Mutating a minibinder against a Bacillales group-specific protein

A phenylalanine on an open β-strand edge is the landmark of this site on a group-specific protein from Bacillales. Around it lie more hydrophobic side chains and an acidic loop, all facing an 88-residue minibinder. Nothing was measured in a lab: the structures were predicted, and each outcome was called from the model's score for the interface.

Target sequence: MLSSNKNGCDDNCPPRPLTENEQSLTFSNCVPVSGTSSTTGNIVFTADPEIDVTMIGSFESTNGVGFNALIVFNSRPSMNLNVPPVDSATFIFNDIREIALFSLVGGQEYTGIFKYKVSFTFEA

Starting binder: SALLELMSNLTLKEAKQLTEEFRKKAKESPKVKKLFNIFAVIEQILKSINLARGISEDEKFKPPENAKIEESPELEKQFEEFLKEFLQ

Modelled complex:
Amino acid sequence: MLSSNKNGCDDNCPPRPLTENEQSLTFSNCVPVSGTSSTTGNIVFTADPEIDVTMIGSFESTNGVGFNALIVFNSRPSMNLNVPPVDSATFIFNDIREIALFSLVGGQEYTGIFKYKVSFTFEA
Amino acid sequence: SALLELMSNLTLKEAKQLTEEFRKKAKESPKVKKLFNIFAVIEQILKSINLARGISEDEKFKPPENAKIEESPELEKQFEEFLKEFLQ
């Protein structure tokens, strides 16, 4: 039975099971983020396209200027995740290539917190 | 851990260079493909820390207080074996 939580693309895409020759490494990070541009992305995560990544993440806006997170995938269309002022958004995605932040109000500084746990899966 | 020790001795620039060297050779050898996978992950972690914090790619990795790396015991043993070969 499908569980449907559609906020920020929590799709039915759970982490796949590891095969016999695969291993994983998990990296957790909790960092402050900020920027002013609504047109030039502030890149806060990148991945090598040959490494399978799955991320559980959250953005929290900590001031009166919210931001958008553009999530760029390797093999599917980018997704925009809106983080309104003093609000938050959570997500689970695989196939991430890059995440960039954009101020909702150009020239005004958004501030926030990006927390995430990323699993790298690879043959080792 | 051996992974954290290796990362502490690398800049992002060096990790990028090593990753590309192993990427080129990975098609010739399954052993080198495993090295590529490992260094690509190291590069991604270093890049994530440097980009989010504005740290220069010429600066050596410093363990971030808010970042954690978890690896399986088997992967840690493989890193120890690789380091012994690298250190000669």
């Amino acid at each position: 039975m499908l569980s449907s939580n559609k906020n920020g693309c929590d799709d039915n895409c759970p982490p796949r099971p590891l095969t016999e020759n695969e291993q994983s490494l998990t990296f957790s990070n909790c960092v402050p983020v900020s920027g002013t541009s609504s047109t030039t992305g502030n890149i806060v995560f990148t991945a090598d396209p040959e490494i399978d990544v799955t991320m559980i993440g959250s953005f929290e806006s900590t001031n009166g200027v919210g931001f958008n997170a553009l999530i760029v995938f390797n093999s599917r269309p980018s997704m925009n995740l809106n983080v309104p002022p003093v609000d938050s958004a959570t997500f689970i995605f695989n196939d991430i290539r890059e995440i960039a932040l954009f101020s909702l109000v150009g020239g005004q500084e958004y501030t926030g917190i990006f927390k995430y746990k990323v699993s790298f899966t690879f043959e080792a | 851990s051996a992974l954290l020790e290796l990362m502490s001795n690398l800049t992002l620039k060096e990790a990028k260079q090593l990753t590309e060297e192993f990427r080129k050779k990975a098609k010739e050898s399954p052993k080198v493909k495993k090295l590529f996978n490992i260094f690509a992950v190291i590069e991604q972690i270093l890049k994530s820390i440097n980009l989010a914090r504005g740290i220069s790619e010429d600066e050596k990795f410093k363990p971030p207080e808010n970042a954690k790396i978890e690896e399986s015991p088997e992967l840690e043993k493989q890193f120890e074996e690789f380091l012994k070969e690298f250190l000669q």

The binder laid helix 3 across the target's Phe27, Phe120 and Phe122, and paired its short strand with the target's Thr26 and Ser28. Each design was made from the running best and compared with it.

1. A52M and R53N, in helix 3, left the score about level. Binder Ala52 had rested on the target's Val31, and methionine also reached Val44. Arg53 had only grazed the target's Asn29 to Val31, while asparagine made no lasting contact. The extra hydrophobic reach brought no net gain in this pairing, and the starting design stayed.

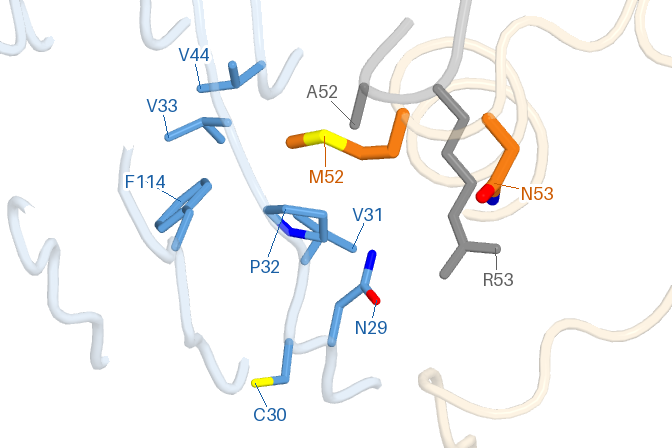
A52M and R53N near the target's Asn29 to Val33, Val44 and Phe114, with old side chains gray, new ones orange and target residues blue. Each close-up shows one of several predicted models, with close polar atoms joined by dashes; only those that persist from model to model count as bonds in the text.

2. A40K, in helix 3, was inferior by the score. Alanine had fitted against the target's Asp48 and Ile51. Lysine kept Ile51 and formed a salt bridge with the target's Glu50, but binder Arg23 lost its bridge to Asp48 and Phe36 left Glu50. A long cation probably crowded a loop that already had partners.

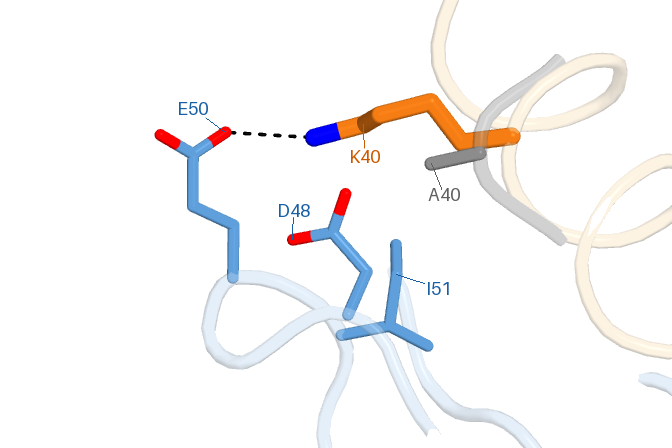
A40K with the target's Asp48, Glu50 and Ile51.

3. R53Q alone proved superior and became the running best. Glutamine gave up arginine's faint contact at this helix 3 position and held none of its own, so the local contacts do not explain the gain. Elsewhere, binder Ser48 met the target's Phe27 and Gln78 hydrogen-bonded to the backbone of the target's Ala124, while Asn66 lost its hydrogen bond to the target's Cys30.

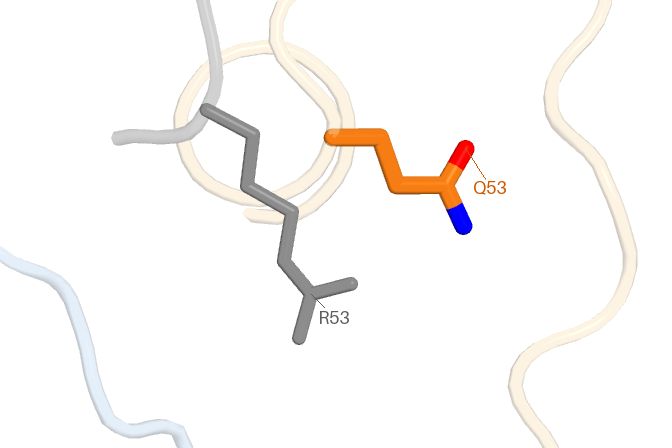
R53Q, with the old binder laid onto the new pose and no target residue near enough to draw.

4. With K34E and N37Q in helix 3, the design was far inferior, and the model could no longer place it reliably. Lys34 had lain against the target's Ala124, while Asn37 had touched Ile51 and Phe122 and hydrogen-bonded to the backbone of Glu123. Reversing a charge near that acidic chain end could hurt, as could lengthening a well-fitted amide, but the two were not separated.

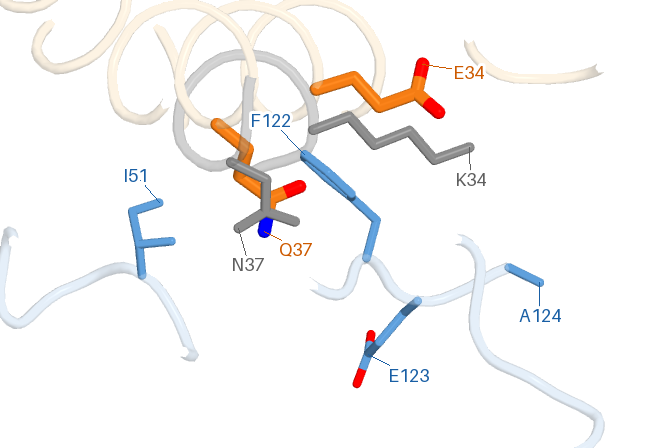
N37Q and K34E with the target's Ile51, Phe122, Glu123 and Ala124.

5. The score judged F36M, also in helix 3, inferior. The ring had leaned on the target's Glu50, whereas methionine found no steady partner. Binder Lys33 also lost its salt bridge to Glu50, and Asn37 and Ala40 each lost a contact with the same loop. The rigid ring may help seat this whole stretch.

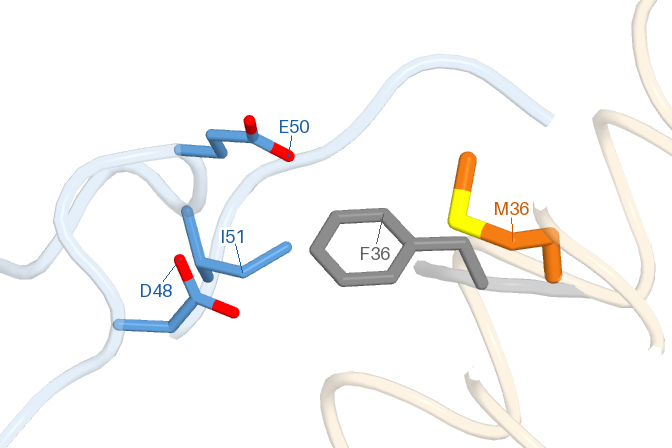
F36M with the target's Asp48, Glu50 and Ile51.

6. K47Y in helix 3 and I69S in the strand gave an inferior design. Tyrosine settled on the target's Thr46, which lysine had hardly reached. Ile69 had covered the target's Leu25 and Phe27, but serine merely brushed Thr26 and Phe27. Losing that hydrophobic cover is the likelier cost, though neither mutation was tried alone.

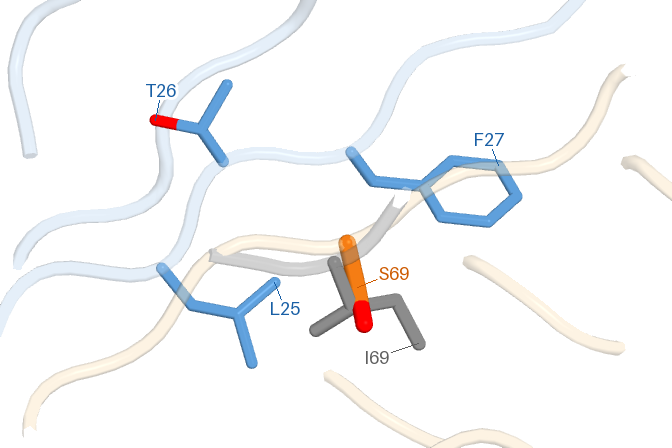
I69S with the target's Leu25, Thr26 and Phe27.

7. The helix 4 pair E74A and L75A was inferior by the score. Position 74 scarcely touched the target's Gln23 before or after. Leu75 had lain against the target's Leu25 and Phe122, and alanine kept only a hydrogen bond from its backbone to Gln23. Its methyl group was presumably too short to fill the hydrophobic space.

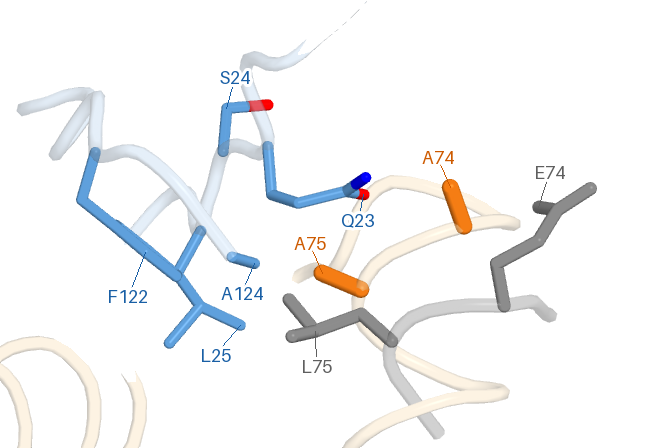
L75A and E74A with the target's Gln23, Ser24, Leu25, Phe122 and Ala124.

8. K68V and E70Y, both in the strand, came out inferior. The backbone hydrogen bonds to the target's Ser28 and Thr26 survived, and tyrosine added a contact with Thr26. Both new residues generally suit strands, so neither the contacts nor strand preference explains the drop.

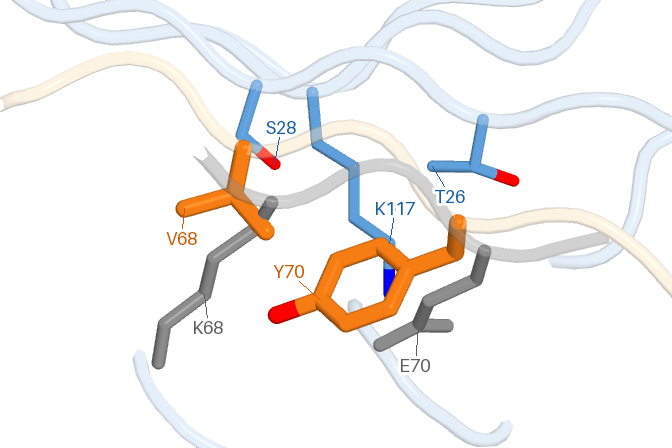
K68V and E70Y with the target's Thr26, Ser28 and Lys117.

9. K68S in the strand and Q78L in helix 4 were superior together, and both were carried forward. Serine preserved the backbone pairing with the target's Ser28. Leucine gave up glutamine's hydrogen bond but stayed against the target's Ala124, a suitable partner for a nonpolar side chain. Binder Leu51 also reached the target's Val44, and Ala67 its Asn29. Neither mutation can be credited alone.

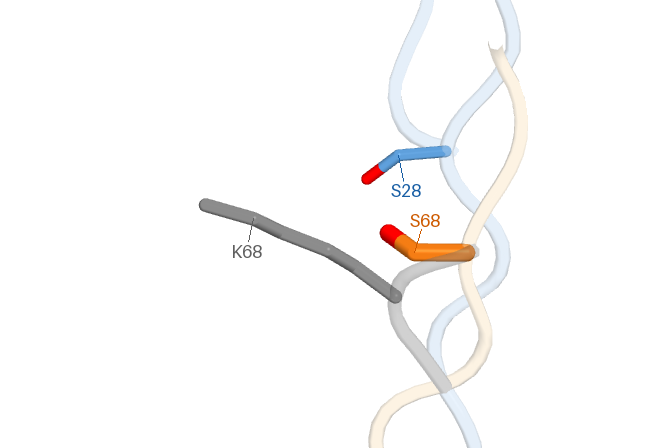
K68S with the target's Ser28.

10. R23V, in helix 2, was far inferior by the score. Arginine had formed salt bridges with both Asp48 and Glu50 of the target, and with valine no trustworthy pose remained. A short, uncharged side chain cannot span two carboxylates, which suggests that this arginine anchored the acidic loop.

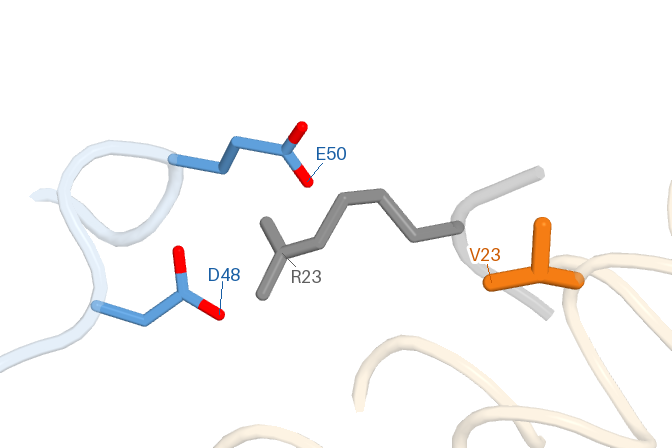
R23V with the target's Asp48 and Glu50.

11. Next came E70T in the strand, which scored as inferior. Threonine kept the backbone hydrogen bond with the target's Thr26, and binder Ile69 gained a contact with the target's Phe27. Glutamate may be favored because the target's Lys117 is nearby. That would also fit design 8, although no salt bridge was seen.

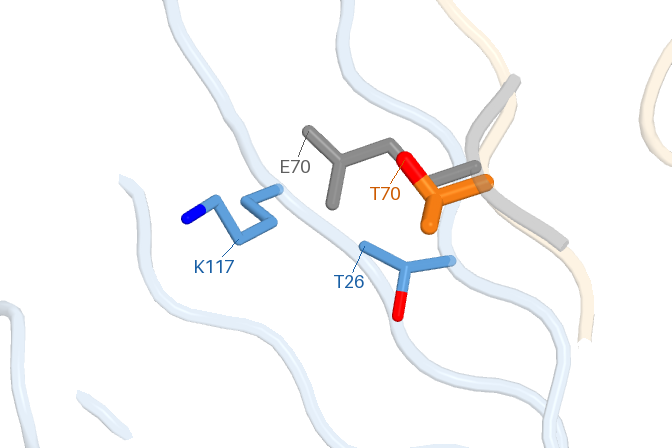
E70T with the target's Thr26 and Lys117.

12. A67Q, in the strand, was superior by the score and took over as the running best. Alanine had touched the target's Phe27 and Asn29. Glutamine kept both contacts and added a hydrogen bond to Asn29. It plausibly suits this spot because its methylene groups can lie beside a ring while its amide meets a polar partner.

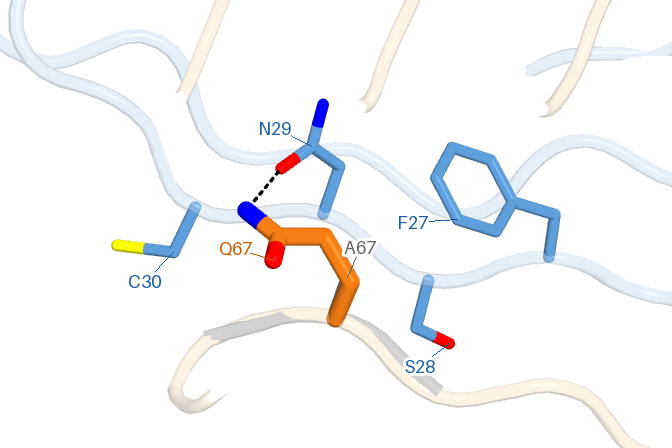
A67Q with the target's Phe27, Ser28, Asn29 and Cys30.

13. Combining E70L in the strand with F79L in helix 4 produced a far inferior design with no dependable pose. Glu70 had paired with the target's Thr26, and Phe79 had pressed on its Leu25. Removing the glutamate had already been costly, and shrinking the ring may have added to that, but their shares are unknown.

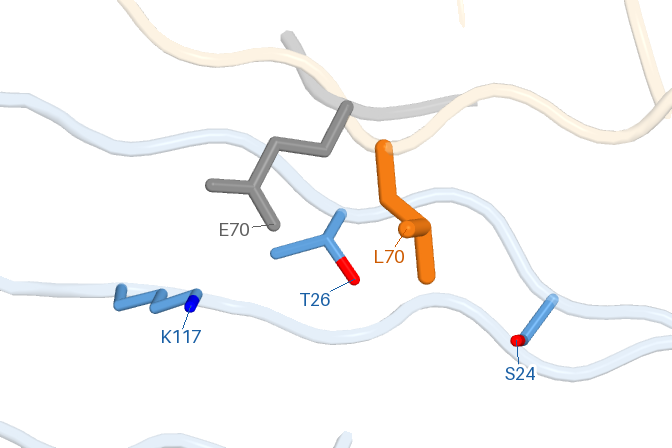
E70L with the target's Ser24, Thr26 and Lys117.

14. A40K returned alongside L51I, both in helix 3, and the result was far inferior. Isoleucine touched the target's Val44 as leucine had. Lysine lost alanine's fit against the target's Asp48 and Ile51 and only skimmed the loop, while all the salt bridges from binder Arg23 and Lys33 disappeared. This echoed design 2, though isoleucine may have contributed.

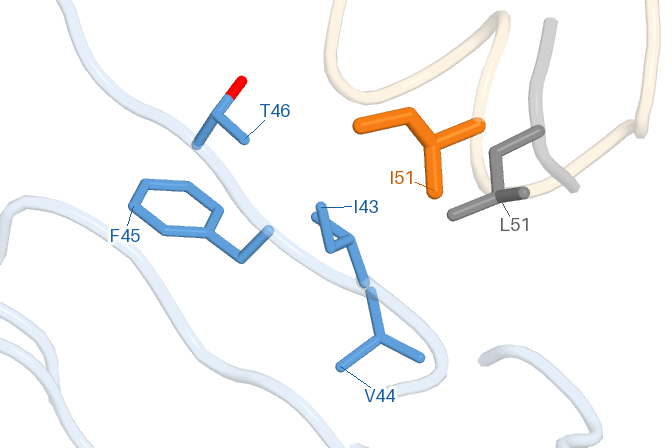
L51I with the target's Ile43, Val44, Phe45 and Thr46.

15. S48N in helix 3 and E71A in the loop after the strand were inferior as a pair. Ser48 had touched the target's Phe27 and hydrogen-bonded to its Tyr116. Asparagine instead met the target's Phe45 and the backbone of Thr46. Position 71 stayed against the target's Leu25, so the visible rearrangement centered on position 48.

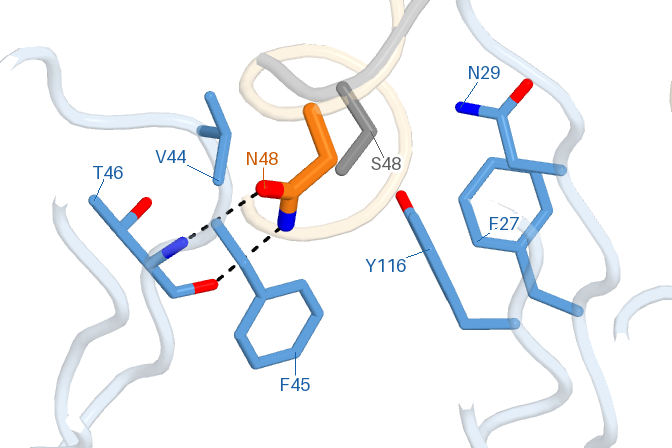
S48N with the target's Phe27, Asn29, Val44, Phe45, Thr46 and Tyr116.

16. On its own, S48N was inferior too. Asparagine again traded the target's Phe27 and Tyr116 for Phe45 and Thr46. Binder Ala40 again left the target's Asp48, and binder Glu43 came close to that like charge. The larger amide seems to have shifted the helix from a position that serine's small hydroxyl allowed.

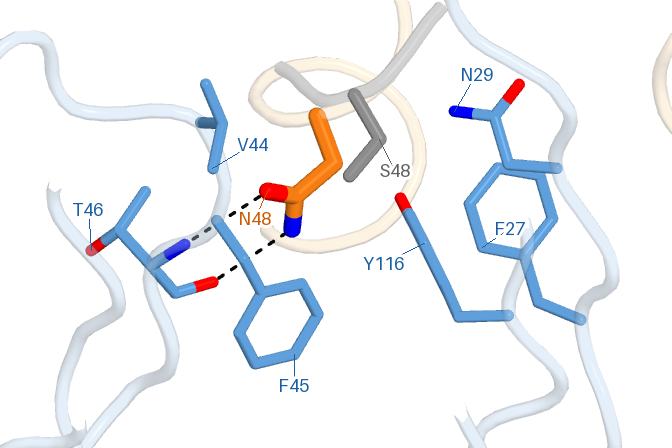
S48N alone, with the target's Phe27, Asn29, Val44, Phe45, Thr46 and Tyr116.

17. By the score, K34L in helix 3 was far inferior. Leucine kept lysine's contact with the target's Ala124 and added Phe122, so lost packing was not the explanation. The missing positive charge, close to the target's Glu123 and chain end, is a reasonable suspect and would also fit design 4.

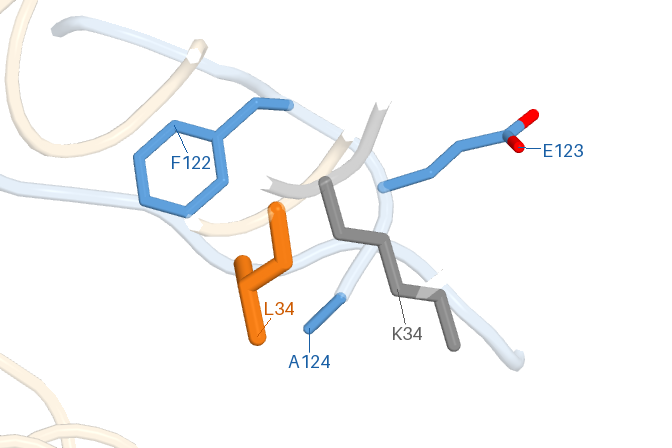
K34L with the target's Phe122, Glu123 and Ala124.

18. E71A by itself was inferior. Both glutamate and alanine touched the target's Leu25 from this loop position, and no other contact changed, leaving the cause unclear. Each mutation in design 15 was therefore unfavorable alone.

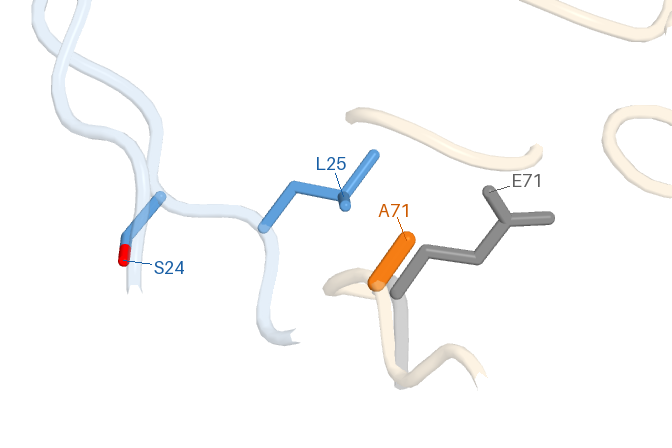
E71A with the target's Ser24 and Leu25.

19. K34R, in helix 3, was comparable by the score, and lysine was retained. Arginine kept the contact with the target's Ala124 and extended to Glu123. Since it was tolerated where leucine was not, positive charge probably mattered more here than the exact side chain.

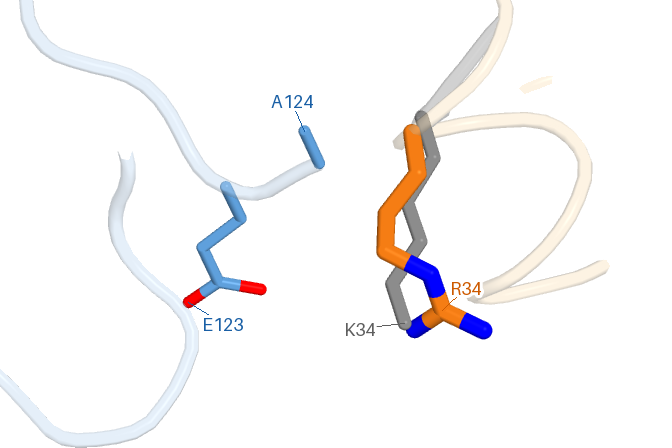
K34R with the target's Glu123 and Ala124.

The overall best was design 12, carrying R53Q, A67Q, K68S and Q78L. It was far superior to the start by the score, and its interface was predicted with confidence.

Final binder: SALLELMSNLTLKEAKQLTEEFRKKAKESPKVKKLFNIFAVIEQILKSINLAQGISEDEKFKPPENQSIEESPELEKLFEEFLKEFLQ

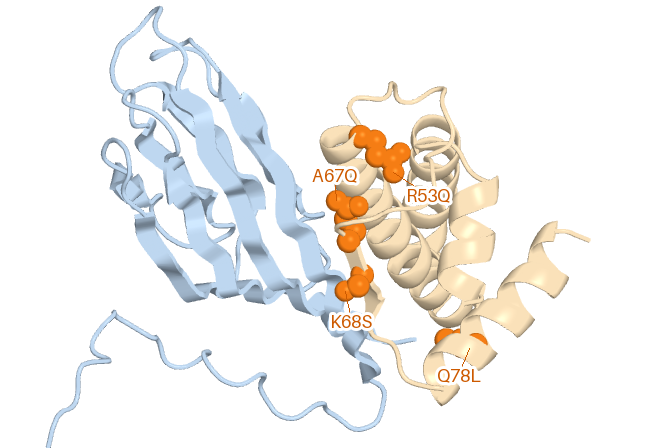
The final complex, with the target pale blue, the binder pale orange and side chains that differ from the start as orange spheres.

The predictions favor a binder that meets the target's acidic residues with well-placed cations: Arg23 for the target's Asp48 and Glu50, and lysine or arginine at 34 near its chain end. Beside that acidic loop they favor the ring of binder Phe36 and a small residue at 40.

The target's Leu25, Phe27, Phe120 and Phe122 call for hydrophobic cover, supplied here by binder Val41, Ile45, Ile49, Ile69, Leu75 and Phe79, although none of these was mutated alone. Binder Ser48 suits the target's Tyr116, and Gln67 suits its Asn29. The strand pairing with the target's Thr26 and Ser28 fared best with binder Ser68, Glu70 and Glu71, and glutamine was preferred at 53 despite making no steady contact.

The things to avoid are removing the positive charge at binder positions 23 or 34, placing lysine at 40 or asparagine at 48, and replacing the glutamates at 70 and 71. Added contacts alone were a poor guide to predicted binding, since several designs gained them and still scored lower.